An antibody Fv against a Halobellus output domain

The starting design is an antibody Fv whose heavy chain lies against short helices of the target, while its light chain meets a neighboring acidic surface. The target is a halobacterial output domain-containing protein from Halobellus.

Target sequence: MEYSPRPETVSGAVVSAVADAEDVSPLELTPLASVLDPDALDALFASDSMAIEEVRFDYEGYTVVIDDNRDVTLLE

Starting design: VH: DVQLQESGPSLVKPSQTLSLTCSVTGDSIFLFIWSWIRKFPGNRLEYMGYVSSSGPPYYNPSLKSRISITRDTSKNQYYLDLNSVTTEDTATYYCANGALSYWGQGTLVTVSA VL: DIVLTQSPATLSVTPGNSVSLSCRASQSIRKHLHWYQQKSHESPRLLIKYISTLESGIPSRFSGSGSGTDFTLSINSVETEDFGMYFCQQDLQLPYTFGGGTKLEIK

Co-folded model of the target and the binder:
């Protein structure tokens, strides 16, 4: 029985979305930590920090967009 | 746009510590990781490592623990320290972002007695 | 470390002609191959990311192709500003590594 079927962090959601788009395991990706600080990213989207409308960065050849609902969109 | 600028001495004596500063403008260094790369005479490029906001840094094992990369978010700067240099450390040193899409202009450091 | 081998070491070309530069990886790097140009006294400039995607502002005469371990940078109708060094680079695994470079020079 699963209690959390989605990644609980924005950084985890980014890695999962890119791994799915690339059809590979997350272990085959360049580590997200080599592009940005994943904990800093997660902290920006903590509920008391929601002044941010979106975050954009390049990862694995995608433009990653994270909106104020913590939805991850991948643009090529 | 992000701009990076290296600064520091151009001449260092063997056995001393090479210390460089990268000043970043156009964005905060907080969220992203920031890199150092060097280019030896003869056009060989070597990735040296990076610094992160809260995660561990990465250092190329080729540098045998002589390297330290640190940052100061309040100054929007990050730093390279390379200990116990020899003439083989003579190179042009570049700072760059994590994706290696923005580079400083580079600074030549000569290690000579 | 993943070794990137570039060939030829030097390529002489008359402006207006086309060239291809080779980069080979010691193991598969999937799509994680990027190309840089470096002119004398300048820093490296990203040209192409992820095999074939042109960086913003790069002329369309540059193109990239390949997969896995074998990659090619092509320049159609070389212009005088294109002479300089070209490096391939992989960012699949740390440490990131660069090829030894190809010098493009006027014939």

Every structure and every effect on binding described here comes from calculation rather than experiment. Binder residues carry H: or L: for the heavy or light chain, target residues have no prefix, and numbering is sequential along each chain.

CDR-H1 makes backbone hydrogen bonds with Val35 and Asp37 and rests on hydrophobic residues including Leu36, Leu41 and Phe57. CDR-H2 gathers hydrogen bonds around Asp37, and the light chain forms salt bridges with Glu22 and Asp58. Each step alters the best design so far, called the parent, and is compared with it.

Step 1 is the swap H:I33L in CDR-H1. The isoleucine touches Ser34, Val35 and Leu36, and its backbone pairs with that of Val35. Predicted affinity is lower, so the parent stays. No reliable pose emerges, but leucine branches farther from the backbone and may crowd this close approach.

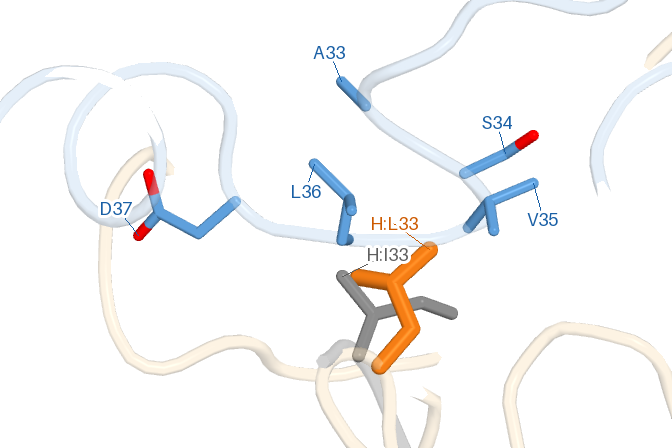
H:I33L near target Ser34, Val35 and Leu36, with the old side chain gray, the new one orange and target residues blue. Throughout, dashed lines are the polar contacts of just the one model drawn; the discussion ignores those that don't recur across predictions.

Step 2 makes H:S28L, at a CDR-H1 serine with no steady target contact. The calculation favors it, and it becomes the parent. Leucine has no steady contact either, although H:Ile33 now touches the target's Ala33. The contacts do not really explain the gain, which may reflect a shift in the loop.

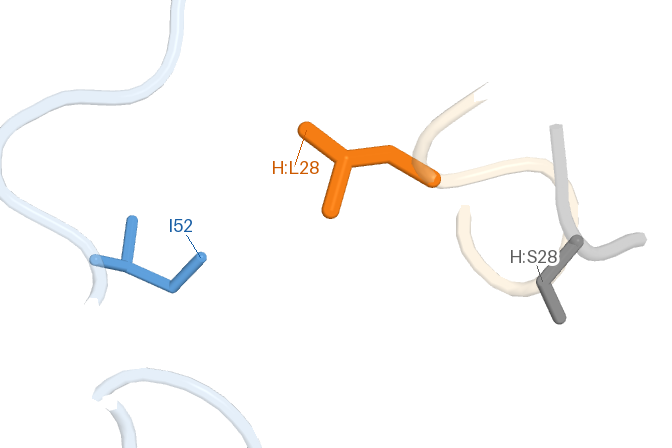
H:S28L, shown with target Ile52.

Step 3, H:L28R, replaces that same leucine, which has no lasting partner. The result is a large predicted loss, and leucine stays. The variant cannot be placed confidently. Perhaps a long, charged side chain is unwelcome in the neighborhood of Ile52.

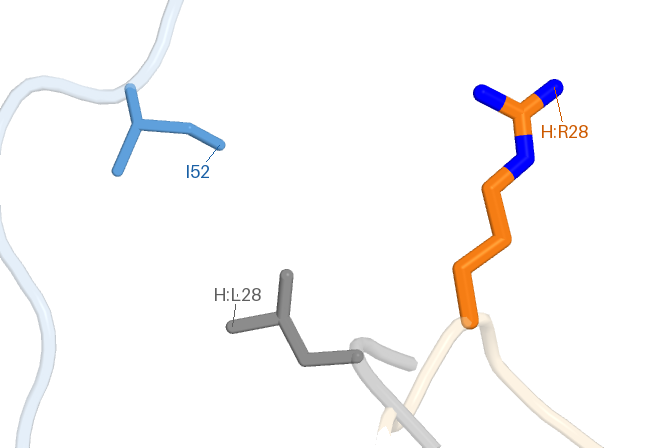
H:L28R, shown with target Ile52.

Step 4 is H:S52D in CDR-H2, where serine lies against Asp37 and hydrogen-bonds to it. The swap is strongly disfavored by the calculation. There is no dependable pose, but the likely cause is that a hydrogen-bond donor becomes a negative charge facing another negative charge.

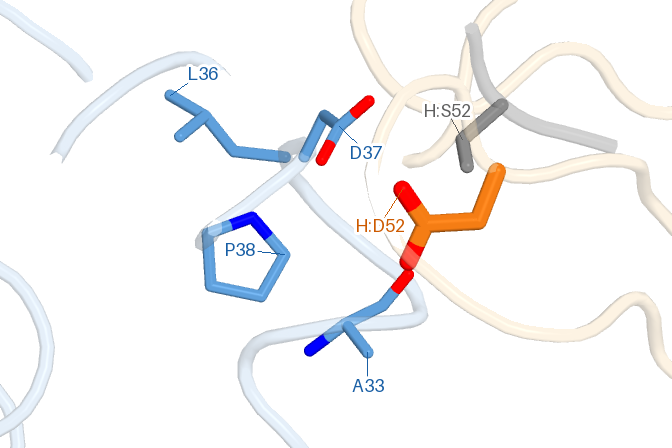
H:S52D beside target Asp37 and Pro38.

Step 5 tries H:G98Y in CDR-H3, whose glycine only grazes Ser34 and Val35. This is predicted to diminish binding greatly, and the pose is uncertain. There may be no room for a ring, or the loop may need glycine's backbone freedom.

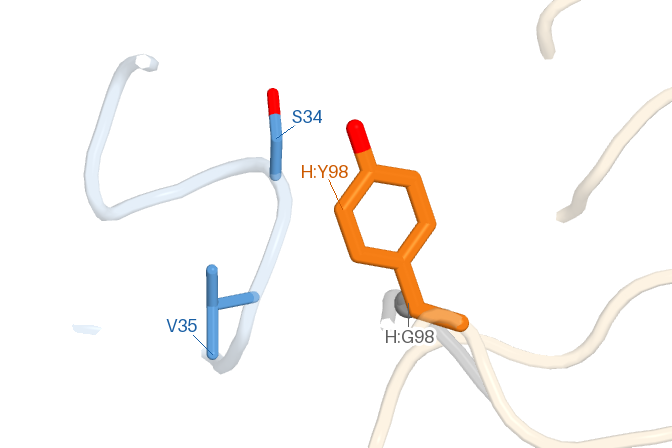
H:G98Y beside target Ser34 and Val35.

Step 6, H:Y50H, changes a CDR-H2 tyrosine that rests on Ser34. A predicted loss follows. Histidine still touches Ser34, but elsewhere H:Phe30 loses contact with Leu44. The smaller, more polar ring may support the heavy chain's seating less well.

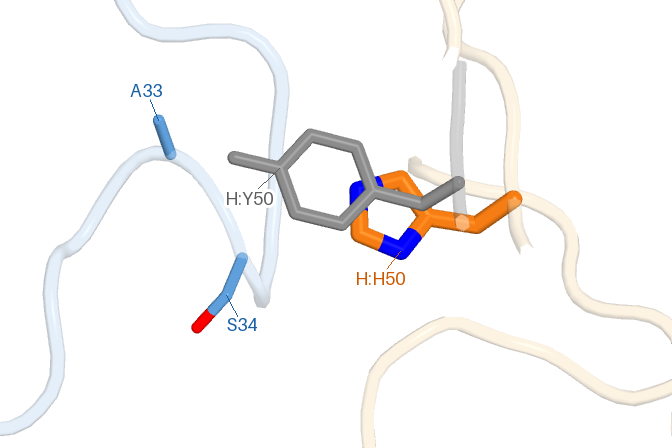
H:Y50H beside target Ala33 and Ser34.

Step 7 combines H:L28M, H:S54D and L:R30K. H:Leu28 has no steady partner, and H:Ser54 hydrogen-bonds to Asp37. In CDR-L1, L:Arg30 forms salt bridges with Glu22 and Glu60 and bonds to the Glu28 backbone. Predicted affinity is far lower, with no trustworthy pose. Another carboxylate beside Asp37 is suspect, and lysine may not span arginine's partners, but no swap is tested alone.

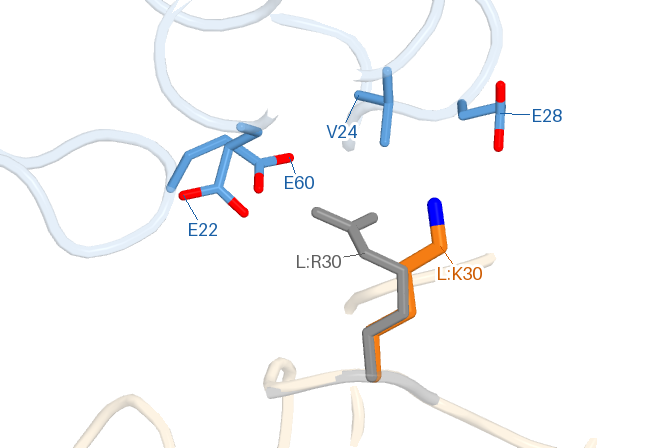
L:R30K among target Glu22, Glu28 and Glu60.

Step 8 is L:K31P in CDR-L1. The lysine pairs with Glu22 and hydrogen-bonds to the Glu60 backbone. The calculation heavily disfavors the swap and leaves the pose unresolved. Proline removes a positive charge from an acidic patch and may also distort the loop.

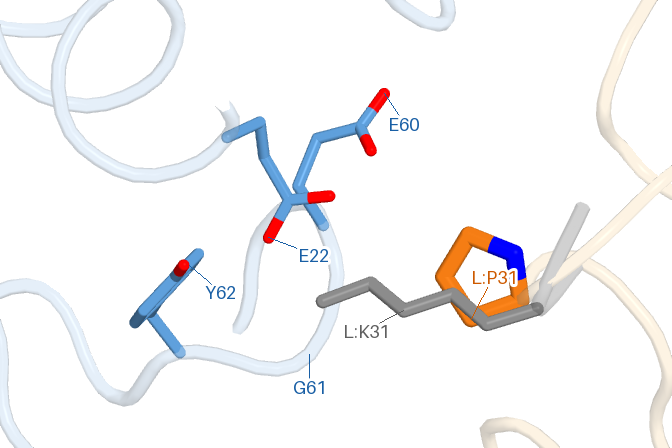
L:K31P near target Glu22 and Glu60.

Step 9 joins H:L31R, L:R30E and L:Y96K. H:Leu31 sits on Ala40 and Leu41 and shares a backbone bond with Asp37, L:Arg30 pairs with Glu22 and Glu60, and L:Tyr96 in CDR-L3 hydrogen-bonds to Ser34. The predicted loss is large, and the new contacts cannot be assigned. Charge on a hydrophobic patch and glutamate facing glutamates are both plausible causes, though their effects cannot be separated.

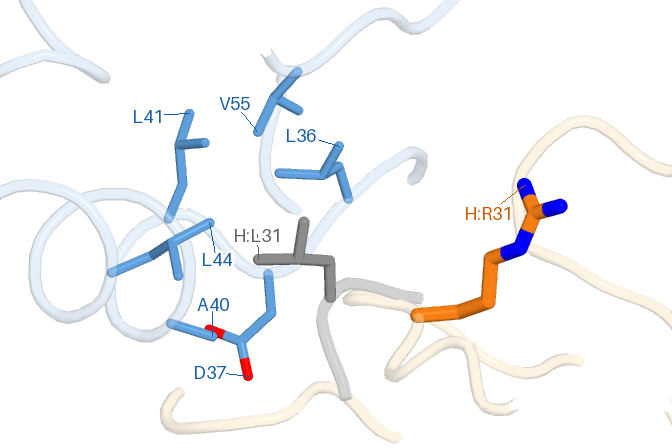
H:L31R near target Ala40, Leu41 and Leu44.

Step 10 makes L:Y50N in CDR-L2. The tyrosine covers Glu60 and Gly61 and bonds to the Glu60 backbone. Binding is predicted to diminish sharply. No firm pose is found, but asparagine is probably too small to replace a broad ring lying over this turn.

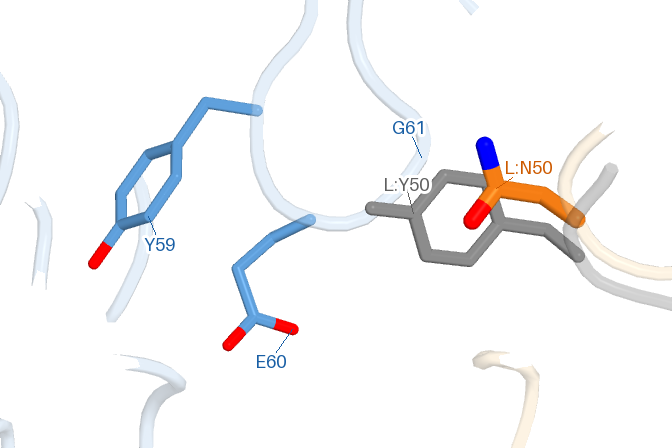
L:Y50N beside target Glu60 and Gly61.

Step 11 brings together H:F30Y, H:L31P and L:D91E. H:Phe30 touches Leu44, H:Leu31 meets Asp37, Ala40 and Leu41, and the backbone of L:Asp91 in CDR-L3 bonds to Thr30. The set is strongly disfavored by the calculation and has no settled pose. Proline lacks an amide hydrogen and could break the backbone pairing with Asp37, although the other swaps may contribute.

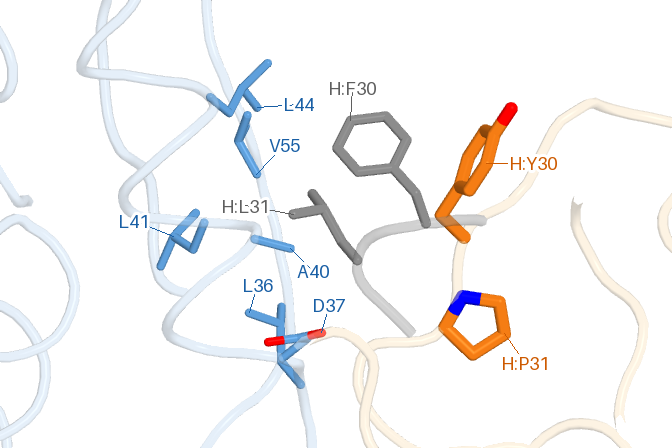
H:F30Y and H:L31P near target Asp37, Ala40, Leu41 and Leu44.

Step 12 combines H:L28M, L:H32Y and L:Y96L. H:Leu28 lacks a steady contact, L:His32 in CDR-L1 lies against Glu60 and hydrogen-bonds to it, and L:Tyr96 bonds to Ser34. Predicted affinity falls steeply, and the placement is doubtful. Disturbing polar contacts at both Glu60 and Ser34 could explain this, but no single swap can be blamed.

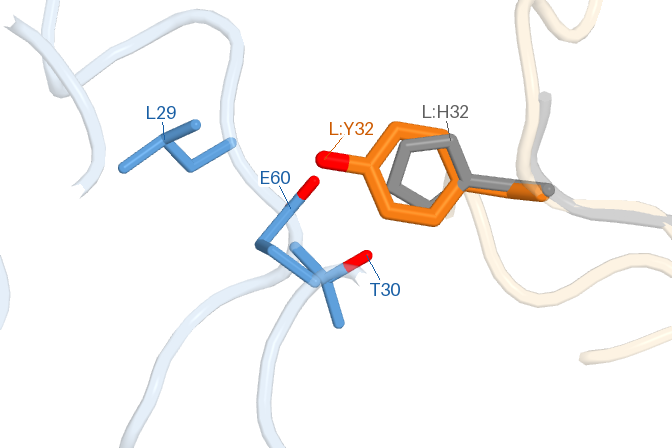
L:H32Y near target Thr30 and Glu60.

Step 13 makes H:G55R in CDR-H2 with L:D91L and L:L92K in CDR-L3. H:Gly55 only brushes Asp37, L:Asp91 bonds through its backbone to Thr30, and L:Leu92 lightly touches Glu28, Thr30 and Pro31. Together they are predicted to boost binding, and all three pass into the parent.

H:Arg55 lies on Pro38 and forms a salt bridge with Asp39. L:Leu91 keeps the Thr30 bond, and L:Lys92 skims Leu27 and Glu28. CDR-H1 also resettles: H:Phe30 trades Leu44 for Ala40, H:Phe32 regains Leu36 and Phe57, and H:Ile33 loses its packing with Ala33 and Asp37. Each swap makes the binder's net charge more positive, which probably suits this acidic target, but the credit belongs to the group.

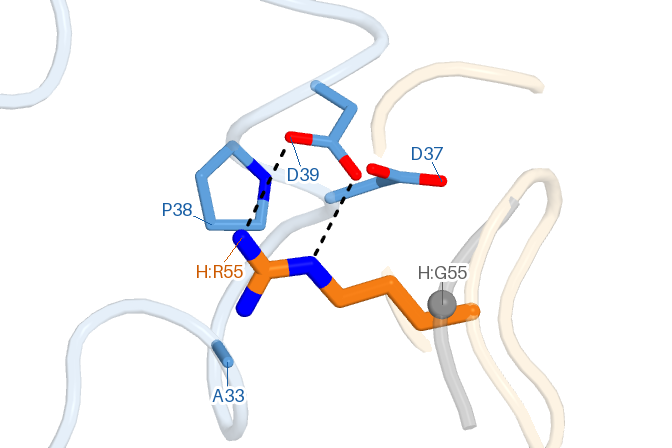
H:G55R beside target Asp37, Pro38 and Asp39.

Step 14 is H:I33A, at the isoleucine touching Ser34, Val35 and Leu36. It brings a predicted gain and is carried forward. Alanine gives up Leu36 but keeps the other contacts, including the Val35 backbone bond. H:Leu31 now reaches Leu44, H:Tyr50 meets Ala33 and H:Ser52 presses against Asp37, while H:Phe30 leaves Ala40. A small side chain may let neighboring residues settle closer, which also fits the result with leucine.

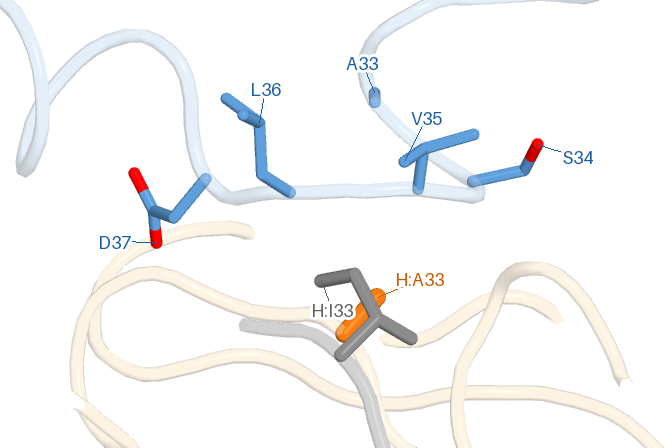
H:I33A beside target Ser34, Val35 and Leu36.

Step 15 tries L:L91Q, where leucine bonds to Thr30 through its backbone. Predicted affinity is essentially unchanged, and the parent stays. Glutamine keeps that bond, while L:Arg30 gains a hydrogen bond to the Glu28 backbone and L:His32 gains one to Thr30. A contact made by the backbone plausibly tolerates either side chain, and extra hydrogen bonds need not bring a net benefit.

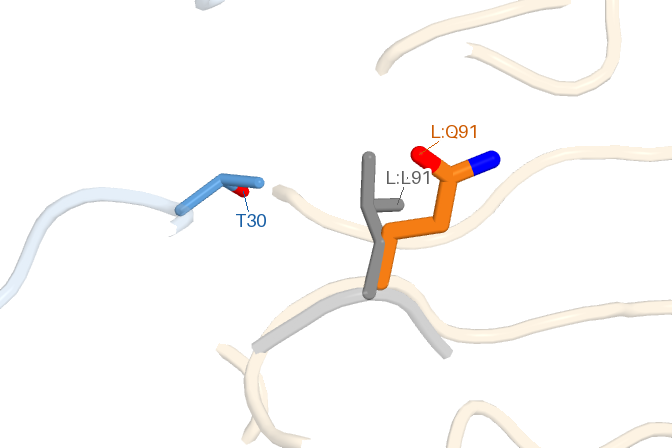
L:L91Q beside target Thr30.

The best design is the one from step 14, carrying H:S28L, H:I33A, H:G55R, L:D91L and L:L92K. The calculation favors it far above the start and models its interface with confidence.

Final design: VH: DVQLQESGPSLVKPSQTLSLTCSVTGDLIFLFAWSWIRKFPGNRLEYMGYVSSSRPPYYNPSLKSRISITRDTSKNQYYLDLNSVTTEDTATYYCANGALSYWGQGTLVTVSA VL: DIVLTQSPATLSVTPGNSVSLSCRASQSIRKHLHWYQQKSHESPRLLIKYISTLESGIPSRFSGSGSGTDFTLSINSVETEDFGMYFCQQLKQLPYTFGGGTKLEIK

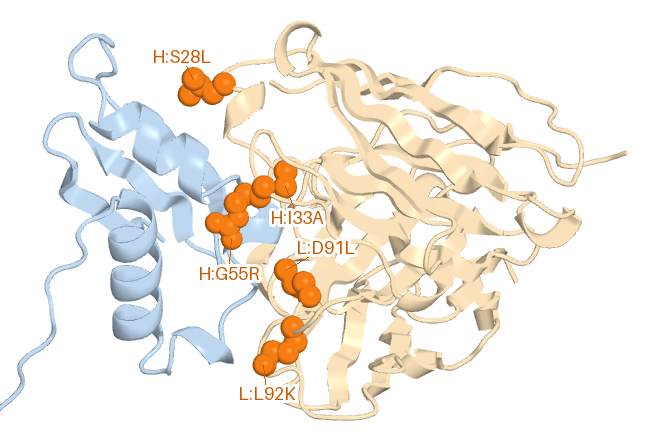
The final complex, with the target pale blue, the binder pale orange and side chains that differ from the start as orange spheres.

On the heavy chain, the predictions favor hydrophobic H:Leu31 and H:Phe32 over Leu36, Ala40, Leu41, Leu44 and Phe57, with a small H:Ala33 at the backbone pairing to Val35. They favor neutral hydrogen-bond donors from H:Ser52 to H:Ser54 around Asp37, and the rings of H:Tyr50 and L:Tyr96 at Ser34. H:Leu28 is preferred without a clear contact to explain it.

Along the acidic surface they favor positive charge: L:Arg30 and L:Lys31 at Glu22, L:Lys49 at Asp58, L:Lys92 at Glu28 and H:Arg55 at Asp39, although only L:Lys31 is tested alone. L:His32 and L:Tyr50 hold the turn at Glu60. The calculations argue against acidic side chains facing Asp37 or the glutamates, proline in the contacting CDR1 loops, bulk at H:Gly98, and smaller polar replacements for H:Tyr50 or L:Tyr50.